Client: The site on this Streptomycetaceae serine/threonine protein kinase is mostly loop, with greasy side chains lying among charged ones and exposed backbone. How does a minibinder cover the grease while satisfying the polar groups?

Target: MGDVGVDLIRLGAGDCGGRLRVLGRHRPGRSAYHDHLDAEVVVTSGFANGRLRLRLSPEDLDDWGAALGELGAGHDVRWLPGNEIRVEVDRRFSVPVPVVTVTDEEASASSVRVWLDVGDGWVEELRGRYLRVRETWPNEVVAGPRPRS

Starting binder: MTFREKVYYVLGKTKFVARRYGRDDLIPQPERKALEILEKGKVMPEDDAFQQMVDYAKDWIYAVRRASQ

Modelled complex:
Amino acid sequence: MGDVGVDLIRLGAGDCGGRLRVLGRHRPGRSAYHDHLDAEVVVTSGFANGRLRLRLSPEDLDDWGAALGELGAGHDVRWLPGNEIRVEVDRRFSVPVPVVTVTDEEASASSVRVWLDVGDGWVEELRGRYLRVRETWPNEVVAGPRPRS
Amino acid sequence: MTFREKVYYVLGKTKFVARRYGRDDLIPQPERKALEILEKGKVMPEDDAFQQMVDYAKDWIYAVRRASQ
């Protein structure tokens, strides 16, 4: 697969930063998972690296949109897509070096925490990326009653 | 966090920025400021002294970024 994904999150530089890249629909077509997106998280510093795959539901994306509102208002955020990973963005004391922590809640209980060098408009840039993801993969499935159990 | 821990937390972020831009030579500036702030905390409310550290660090970080462009 080529490098055709769209970054939902891209903060800092490649050698000290974090990226969440949406790769495409999980199961294209009219399945229950068609509007779920496959994604990959990479967090890197000169000391530590983390890489995780995940699946984002439409609800996970709605939650990230709400978290971006809280970030823009100057608050810390906690995003827990699928209850499989935890992404925390810490803006403590408003010093312009936010901290990102990504925790693997499912398999290893490991986490990577990095300081980020960001520009002044970094939250607005994240919002633009969010809109681009939602435009690239809009919800298409009209879900009927489908019991999960 | 204690007052001392908060001051060193903010100091750490200034050093991070200096290193990101290859300006380790500038690190003594926020280090001296942090020591000054710790002394101020003995004679003024610690929250007020800490706010001075925060204000200094923000301006200092922006200045380093701008000078490195």

Consultant: Every structure and outcome here is a computed prediction, with no laboratory measurement behind it. The binder starts with its first and third helices against the target, facing a largely hydrophobic stretch of Phe93, Val95, Pro96, Val97 and Trp115, with Asp15 and Asp117 nearby. Each candidate is compared with the parent sequence, meaning the best design so far.

Client: Is phenylalanine in place of the binder's Tyr62 likely to make it stickier?

Consultant: No, likely unchanged. Tyr62, on the third helix, rests against the target's Pro96. Phenylalanine lacks the hydroxyl and makes no lasting contact, so that interaction seems to count for little. The parent sequence stays.

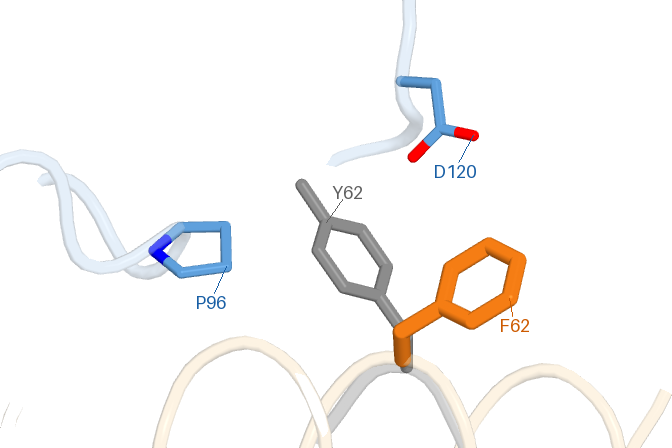
Phenylalanine in place of Tyr62 near the target's Pro96 and Asp120, with the old side chain gray, the new one orange and target residues blue. These views use one predicted model apiece and draw its polar contacts as dashes; the description keeps to bonds found in a majority of the models.

Client: Which direction does binding move with aspartate in place of Lys13 and tyrosine in place of Arg20, both on the first helix?

Consultant: Sharply downward, in the prediction. Lys13 lies across the target's Val95, Val97 and Trp115 and hydrogen-bonds to the Val97 backbone, while Arg20 forms a salt bridge with the target's Asp15. The candidate has no reliable pose. A short acid on a greasy patch and a lost charge pair are both plausible causes.

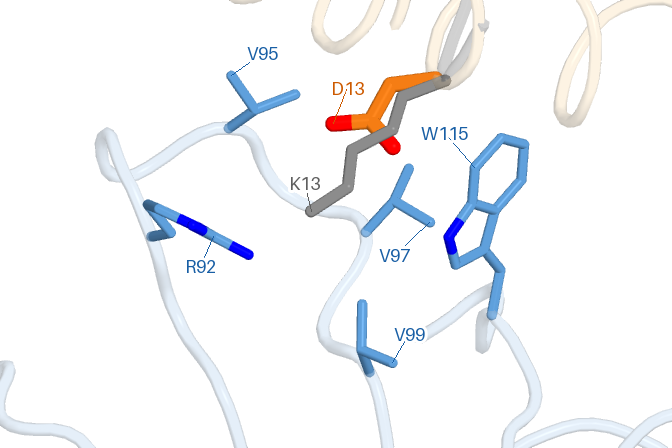
Aspartate in place of Lys13, laid onto the parent sequence's pose, near the target's Val95, Val97 and Trp115.

Client: Is the candidate with arginine in place of Tyr21 and histidine in place of Arg65 a stronger binder?

Consultant: Yes, predicted stronger. Position 21, on the first helix, trades a hydrogen bond with the target's Asp117 for a salt bridge. Position 65, on the third, gives up its own salt bridge to Asp117 and its bonds to the backbone of Pro96 and Val118, but histidine still hydrogen-bonds to Asp117. The binder's Val17 now touches that aspartate too. The acid may be better served this way, though neither mutation can claim the credit alone. Both enter the parent sequence.

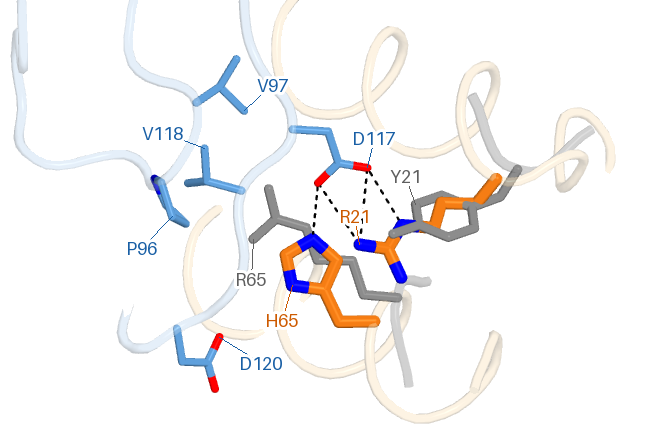
Histidine in place of Arg65 and arginine in place of Tyr21, around the target's Pro96, Asp117 and Val118.

Client: Does glutamine in place of His65 improve binding?

Consultant: No, it's predicted to be roughly neutral. Glutamine keeps the hydrogen bond to the target's Asp117 and adds one to the Val118 backbone. An exposed polar group already has water as a partner, which may be why the addition buys nothing. His65 stays.

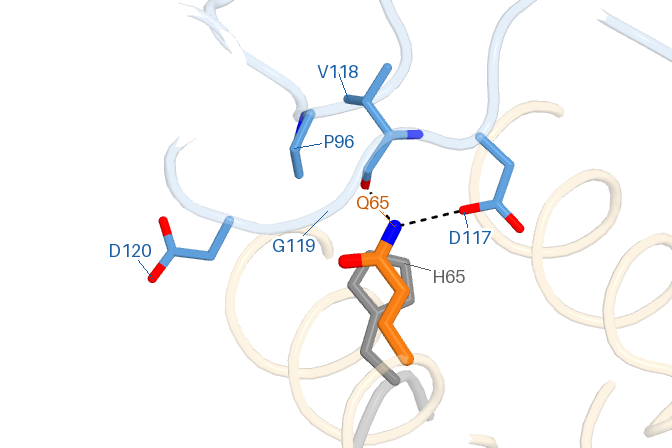
Glutamine in place of His65, beside the target's Asp117 and Val118.

Client: Are lysine in place of Arg21 and threonine in place of Ile61 likely to make the binder stickier?

Consultant: No, likely far less sticky. Lysine still pairs with the target's Asp117, threonine on the third helix still meets Pro96, and the binder's Lys58 gains contact with Ser94, so the contacts don't explain the drop. Lysine lacks arginine's broad hydrogen-bonding head and threonine is less greasy than isoleucine; either could matter.

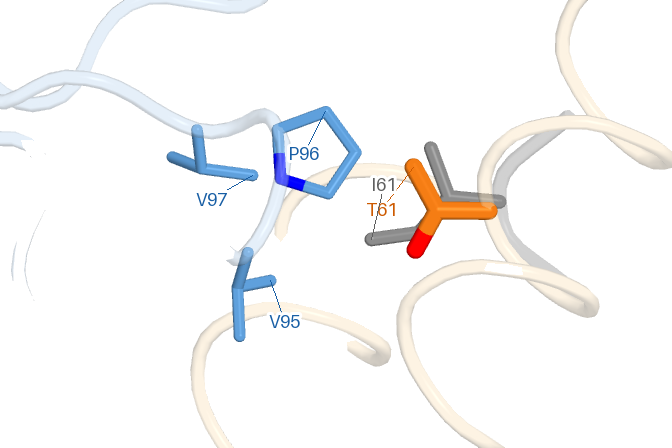
Threonine in place of Ile61, near the target's Val95, Pro96 and Val97.

Client: Which way does binding move with arginine in place of Lys13?

Consultant: Steeply downward, as modelled. Arginine covers the same Val95, Val97 and Trp115 on the target, but loses the hydrogen bond to the Val97 backbone and brings its positive charge near the target's Arg113. Repulsion and an unsatisfied polar group probably make this conservative-looking mutation costly.

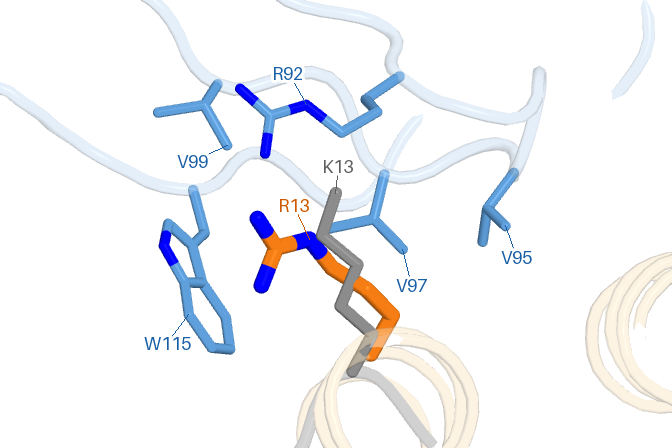
Arginine in place of Lys13, near the target's Val95, Val97 and Trp115.

Client: Do proline in place of Met1 and methionine in place of Ile61 give a stronger binder?

Consultant: No, a much weaker one is predicted. At the binder's tip, Met1 touches the target's Phe93, whereas proline only grazes Arg92. Methionine at 61 spreads from Pro96 onto Val95 and Val97. Meanwhile the binder's Val10 shifts from Val95 to Phe93, Tyr9 leaves Arg92 and Tyr62 leaves Pro96. The longer side chain may disturb its neighbours, but the proline could also be responsible.

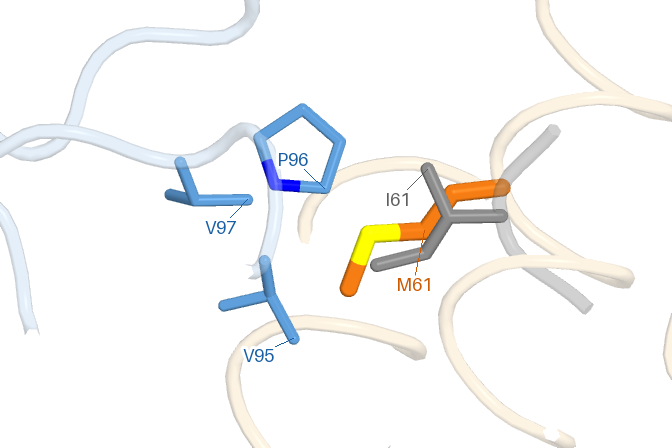
Methionine in place of Ile61, against the target's Val95, Pro96 and Val97.

Client: Do phenylalanine in place of Val17 and serine in place of Tyr62 improve binding?

Consultant: No, they are expected to make it worse. Val17, on the first helix, sits against the target's Asp117, while the bulkier ring only brushes that residue and Val97. Serine gives up the tyrosine's contacts with Pro96 and Asp120. The binder's His65 also loses its hydrogen bond to Asp117.

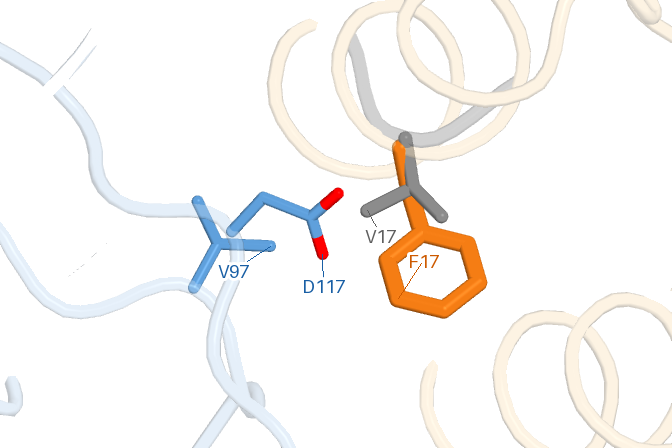
Phenylalanine in place of Val17, near the target's Val97 and Asp117.

Client: Is serine in place of Tyr62, by itself, likely to make the binder stickier?

Consultant: No, likely unchanged. The contacts with the target's Pro96 and Asp120 vanish again, but His65 keeps its bond. That points to phenylalanine at 17 as the trouble in the previous candidate, perhaps through crowding near Asp117. The parent sequence keeps Val17 and Tyr62.

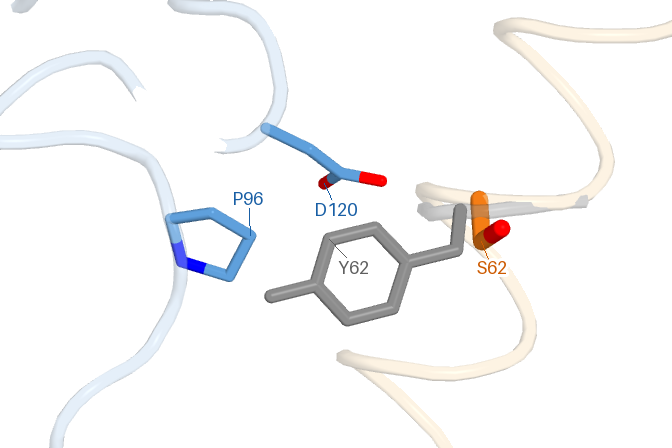
Serine in place of Tyr62, near the target's Pro96 and Asp120.

Client: Where does binding go with methionine in place of Arg21 and tyrosine in place of Lys58?

Consultant: Far downward, by prediction. In the parent sequence, Arg21 pairs with the target's Asp117 and Lys58 leans on Pro96 from the third helix. Methionine cannot form that salt bridge, and tyrosine may be too bulky, but with no dependable pose these remain guesses.

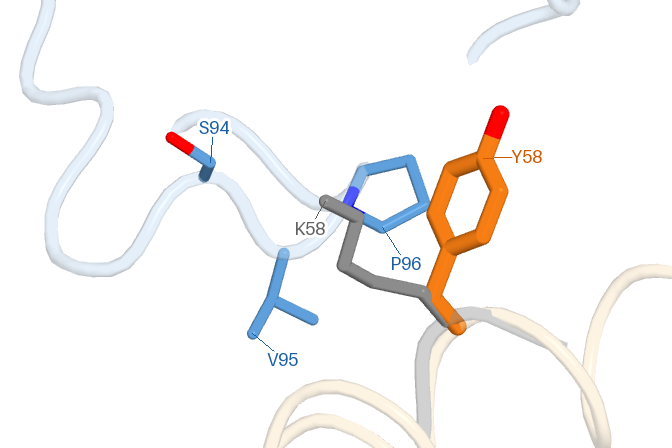
Tyrosine in place of Lys58, laid onto the parent sequence's pose, near the target's Ser94, Val95 and Pro96.

Client: Is the candidate with tyrosine in place of Lys6 and phenylalanine in place of Val10 stronger?

Consultant: No, it's modelled as far weaker. Both sit early in the first helix. Position 6 loses its contact with the target's Phe93, while position 10 expands from Val95 onto Asp90 and Phe93. The binder's Met1 and Tyr9 come off Phe93, and Tyr9 moves from Arg92 to Trp115. Despite some new contacts, the added rings seem to disrupt the fit around Phe93.

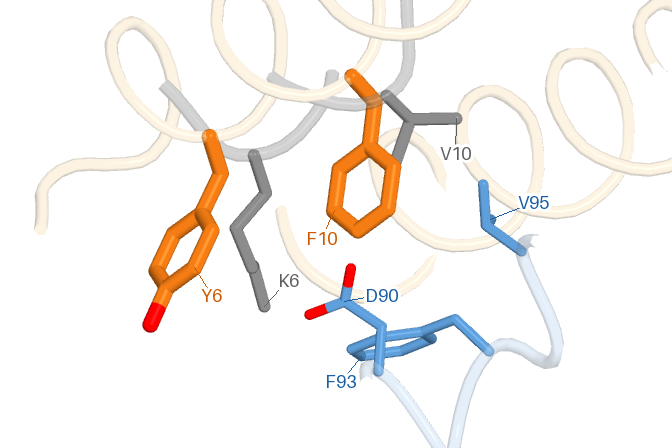
Phenylalanine in place of Val10 and tyrosine in place of Lys6, near the target's Asp90, Phe93 and Val95.

Client: Does glutamine in place of Lys13 improve binding?

Consultant: Yes, the prediction says it does. Glutamine still covers the target's Val95, Val97 and Trp115, but its backbone hydrogen bond goes to Arg92 instead of Val97. The binder's Tyr9 gains a hydrogen bond to Arg92 and contact with Trp115, Val10 moves from Val95 to Phe93, and Met1 lets go. A neutral amide plausibly suits this spot because it bonds to backbone without putting a charge on a greasy surface. Gln13 joins the parent sequence.

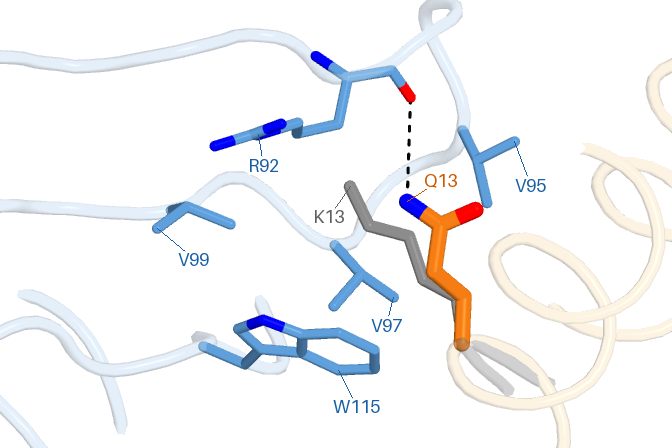
Glutamine in place of Lys13, among the target's Arg92, Val95, Val97 and Trp115.

Client: Are methionine in place of Phe16 and asparagine in place of Arg21 likely to add stickiness?

Consultant: No, the binder is likely much less sticky. Phe16, on the first helix, spans the target's Cys16, Val97, Trp115, Leu116 and Asp117; methionine reaches all but Cys16. Asparagine reduces the Asp117 salt bridge to a hydrogen bond. The binder's Tyr9 and Gln13 also lose their bonds to Arg92, turning to Trp115 and Val97 respectively. Losing either the flat ring or the charge could be the cause.

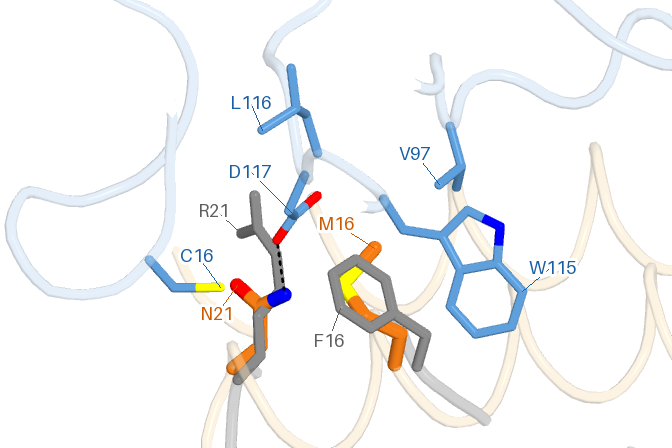
Methionine in place of Phe16 and asparagine in place of Arg21, near the target's Cys16, Trp115 and Asp117.

Client: Which direction does binding move with glutamine in place of Leu35 and glutamate in place of Asp48?

Consultant: Nowhere; the prediction stays flat. These positions, on the second and third helices, have no steady contact with the target before or after. Neither mutation is kept.

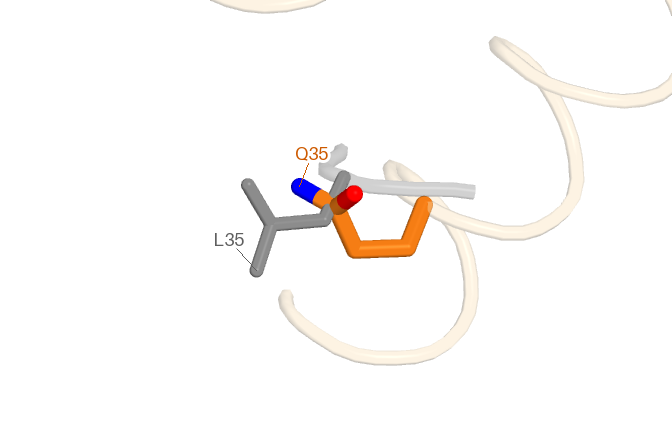
Glutamine in place of Leu35, with no target residue close enough to draw.

Client: Do lysine in place of Gln13 and glutamine in place of Arg20 make a stronger binder?

Consultant: No, a weaker one in the model. Lysine bonds to the target's Val97 backbone again, and the binder's Tyr9 loses its Arg92 hydrogen bond and Trp115 contact. Arg20 just rests on Asp117 in this parent sequence, whereas glutamine adds hydrogen bonds to Asp15 and the backbone from Gly14 to Cys16. Those evidently don't make up for undoing the earlier gain at 13, and their own worth is unclear.

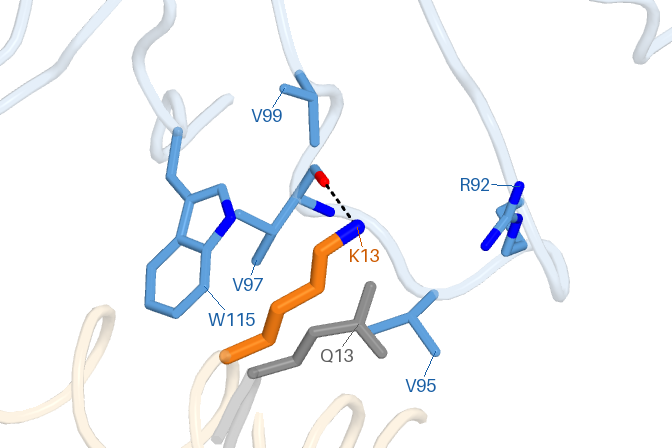
Lysine in place of Gln13, near the target's Arg92, Val95, Val97 and Trp115.

Client: Do glutamate in place of Arg4 and tryptophan in place of His65 improve binding?

Consultant: Yes, as computed. Position 4, on the first helix, stays clear of the target either way. Tryptophan keeps the hydrogen bond to the target's Asp117 and lays its ring over Pro96, Val118, Gly119 and Asp120. The binder's Val10 regains Val95 and Lys58 regains Pro96, while Tyr9's hydrogen bond to Arg92 and Val17's contact with Asp117 go. Covering that loop is a plausible explanation, though glutamate could contribute through overall charge or helix stability. Both are carried forward.

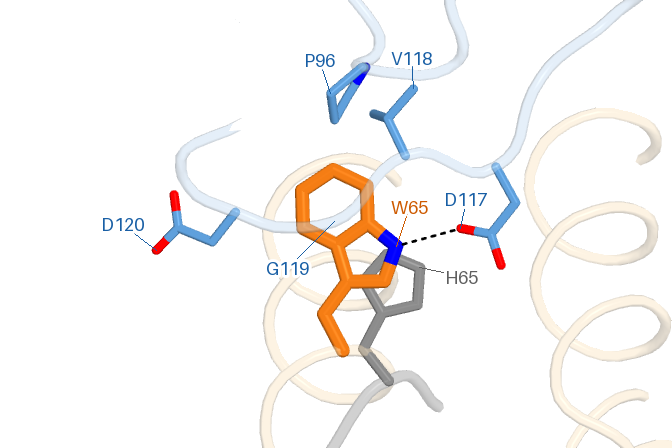
Tryptophan in place of His65, against the target's Pro96 and Asp117 through Asp120.

Client: Are glutamate in place of Tyr9 and methionine in place of Phe16 likely to make it stickier?

Consultant: No, likely far less sticky. Tyr9 lies against the target's Arg92, Phe93 and Trp115; glutamate still touches the two rings and forms a salt bridge with Arg92. Methionine again misses the target's Cys16. The binder's Gln13 switches its bond from Arg92 to Val97, and Arg20 loses its salt bridge with Asp15. The new charge pair apparently cannot replace the aromatic packing. Both candidates with Met16 fare badly, but neither isolates it.

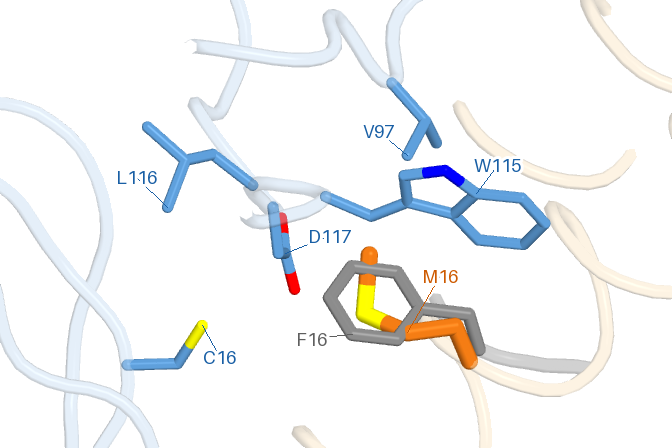
Methionine in place of Phe16, near the target's Cys16, Val97 and Trp115.

Client: Which design is best overall?

Consultant: The one carrying Glu4, Gln13, Arg21 and Trp65. Its modelled interface is confident, and it is predicted to bind far better than the starting binder.

Final binder: MTFEEKVYYVLGQTKFVARRRGRDDLIPQPERKALEILEKGKVMPEDDAFQQMVDYAKDWIYAVWRASQ

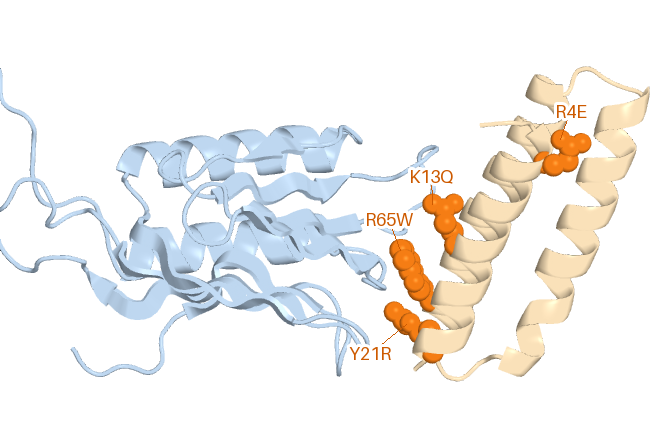
The final complex, with the target pale blue, the binder pale orange and side chains that differ from the start as orange spheres.

Client: So what does this target want from a binder?

Consultant: The predictions favor close packing on its hydrophobic stretch, with well-placed polar groups. On the binder's first helix, that means neutral Gln13 bonding to the target's Arg92 backbone, aromatic Tyr9 and Phe16 against Trp115, and Lys6 and compact Val10 at Phe93. Arg20 and Arg21 meet the target's Asp15 and Asp117. On the third helix, Phe50 touches Phe93, Lys58 and Ile61 rest on Pro96, and Trp65 covers the loop while hydrogen-bonding to Asp117. Much of this rests on paired mutations, so individual preferences are inferred. Position 62 is tolerant, as 35 and 48 appear to be.

The predictions disfavor charge at 13, with arginine the clearest case, and probably extra bulk at 6, 10 and 17. Every candidate that replaces Phe16, Arg21 or Ile61 fares much worse, even when similar contacts survive, and an added hydrogen bond or salt bridge is no guarantee of better predicted binding.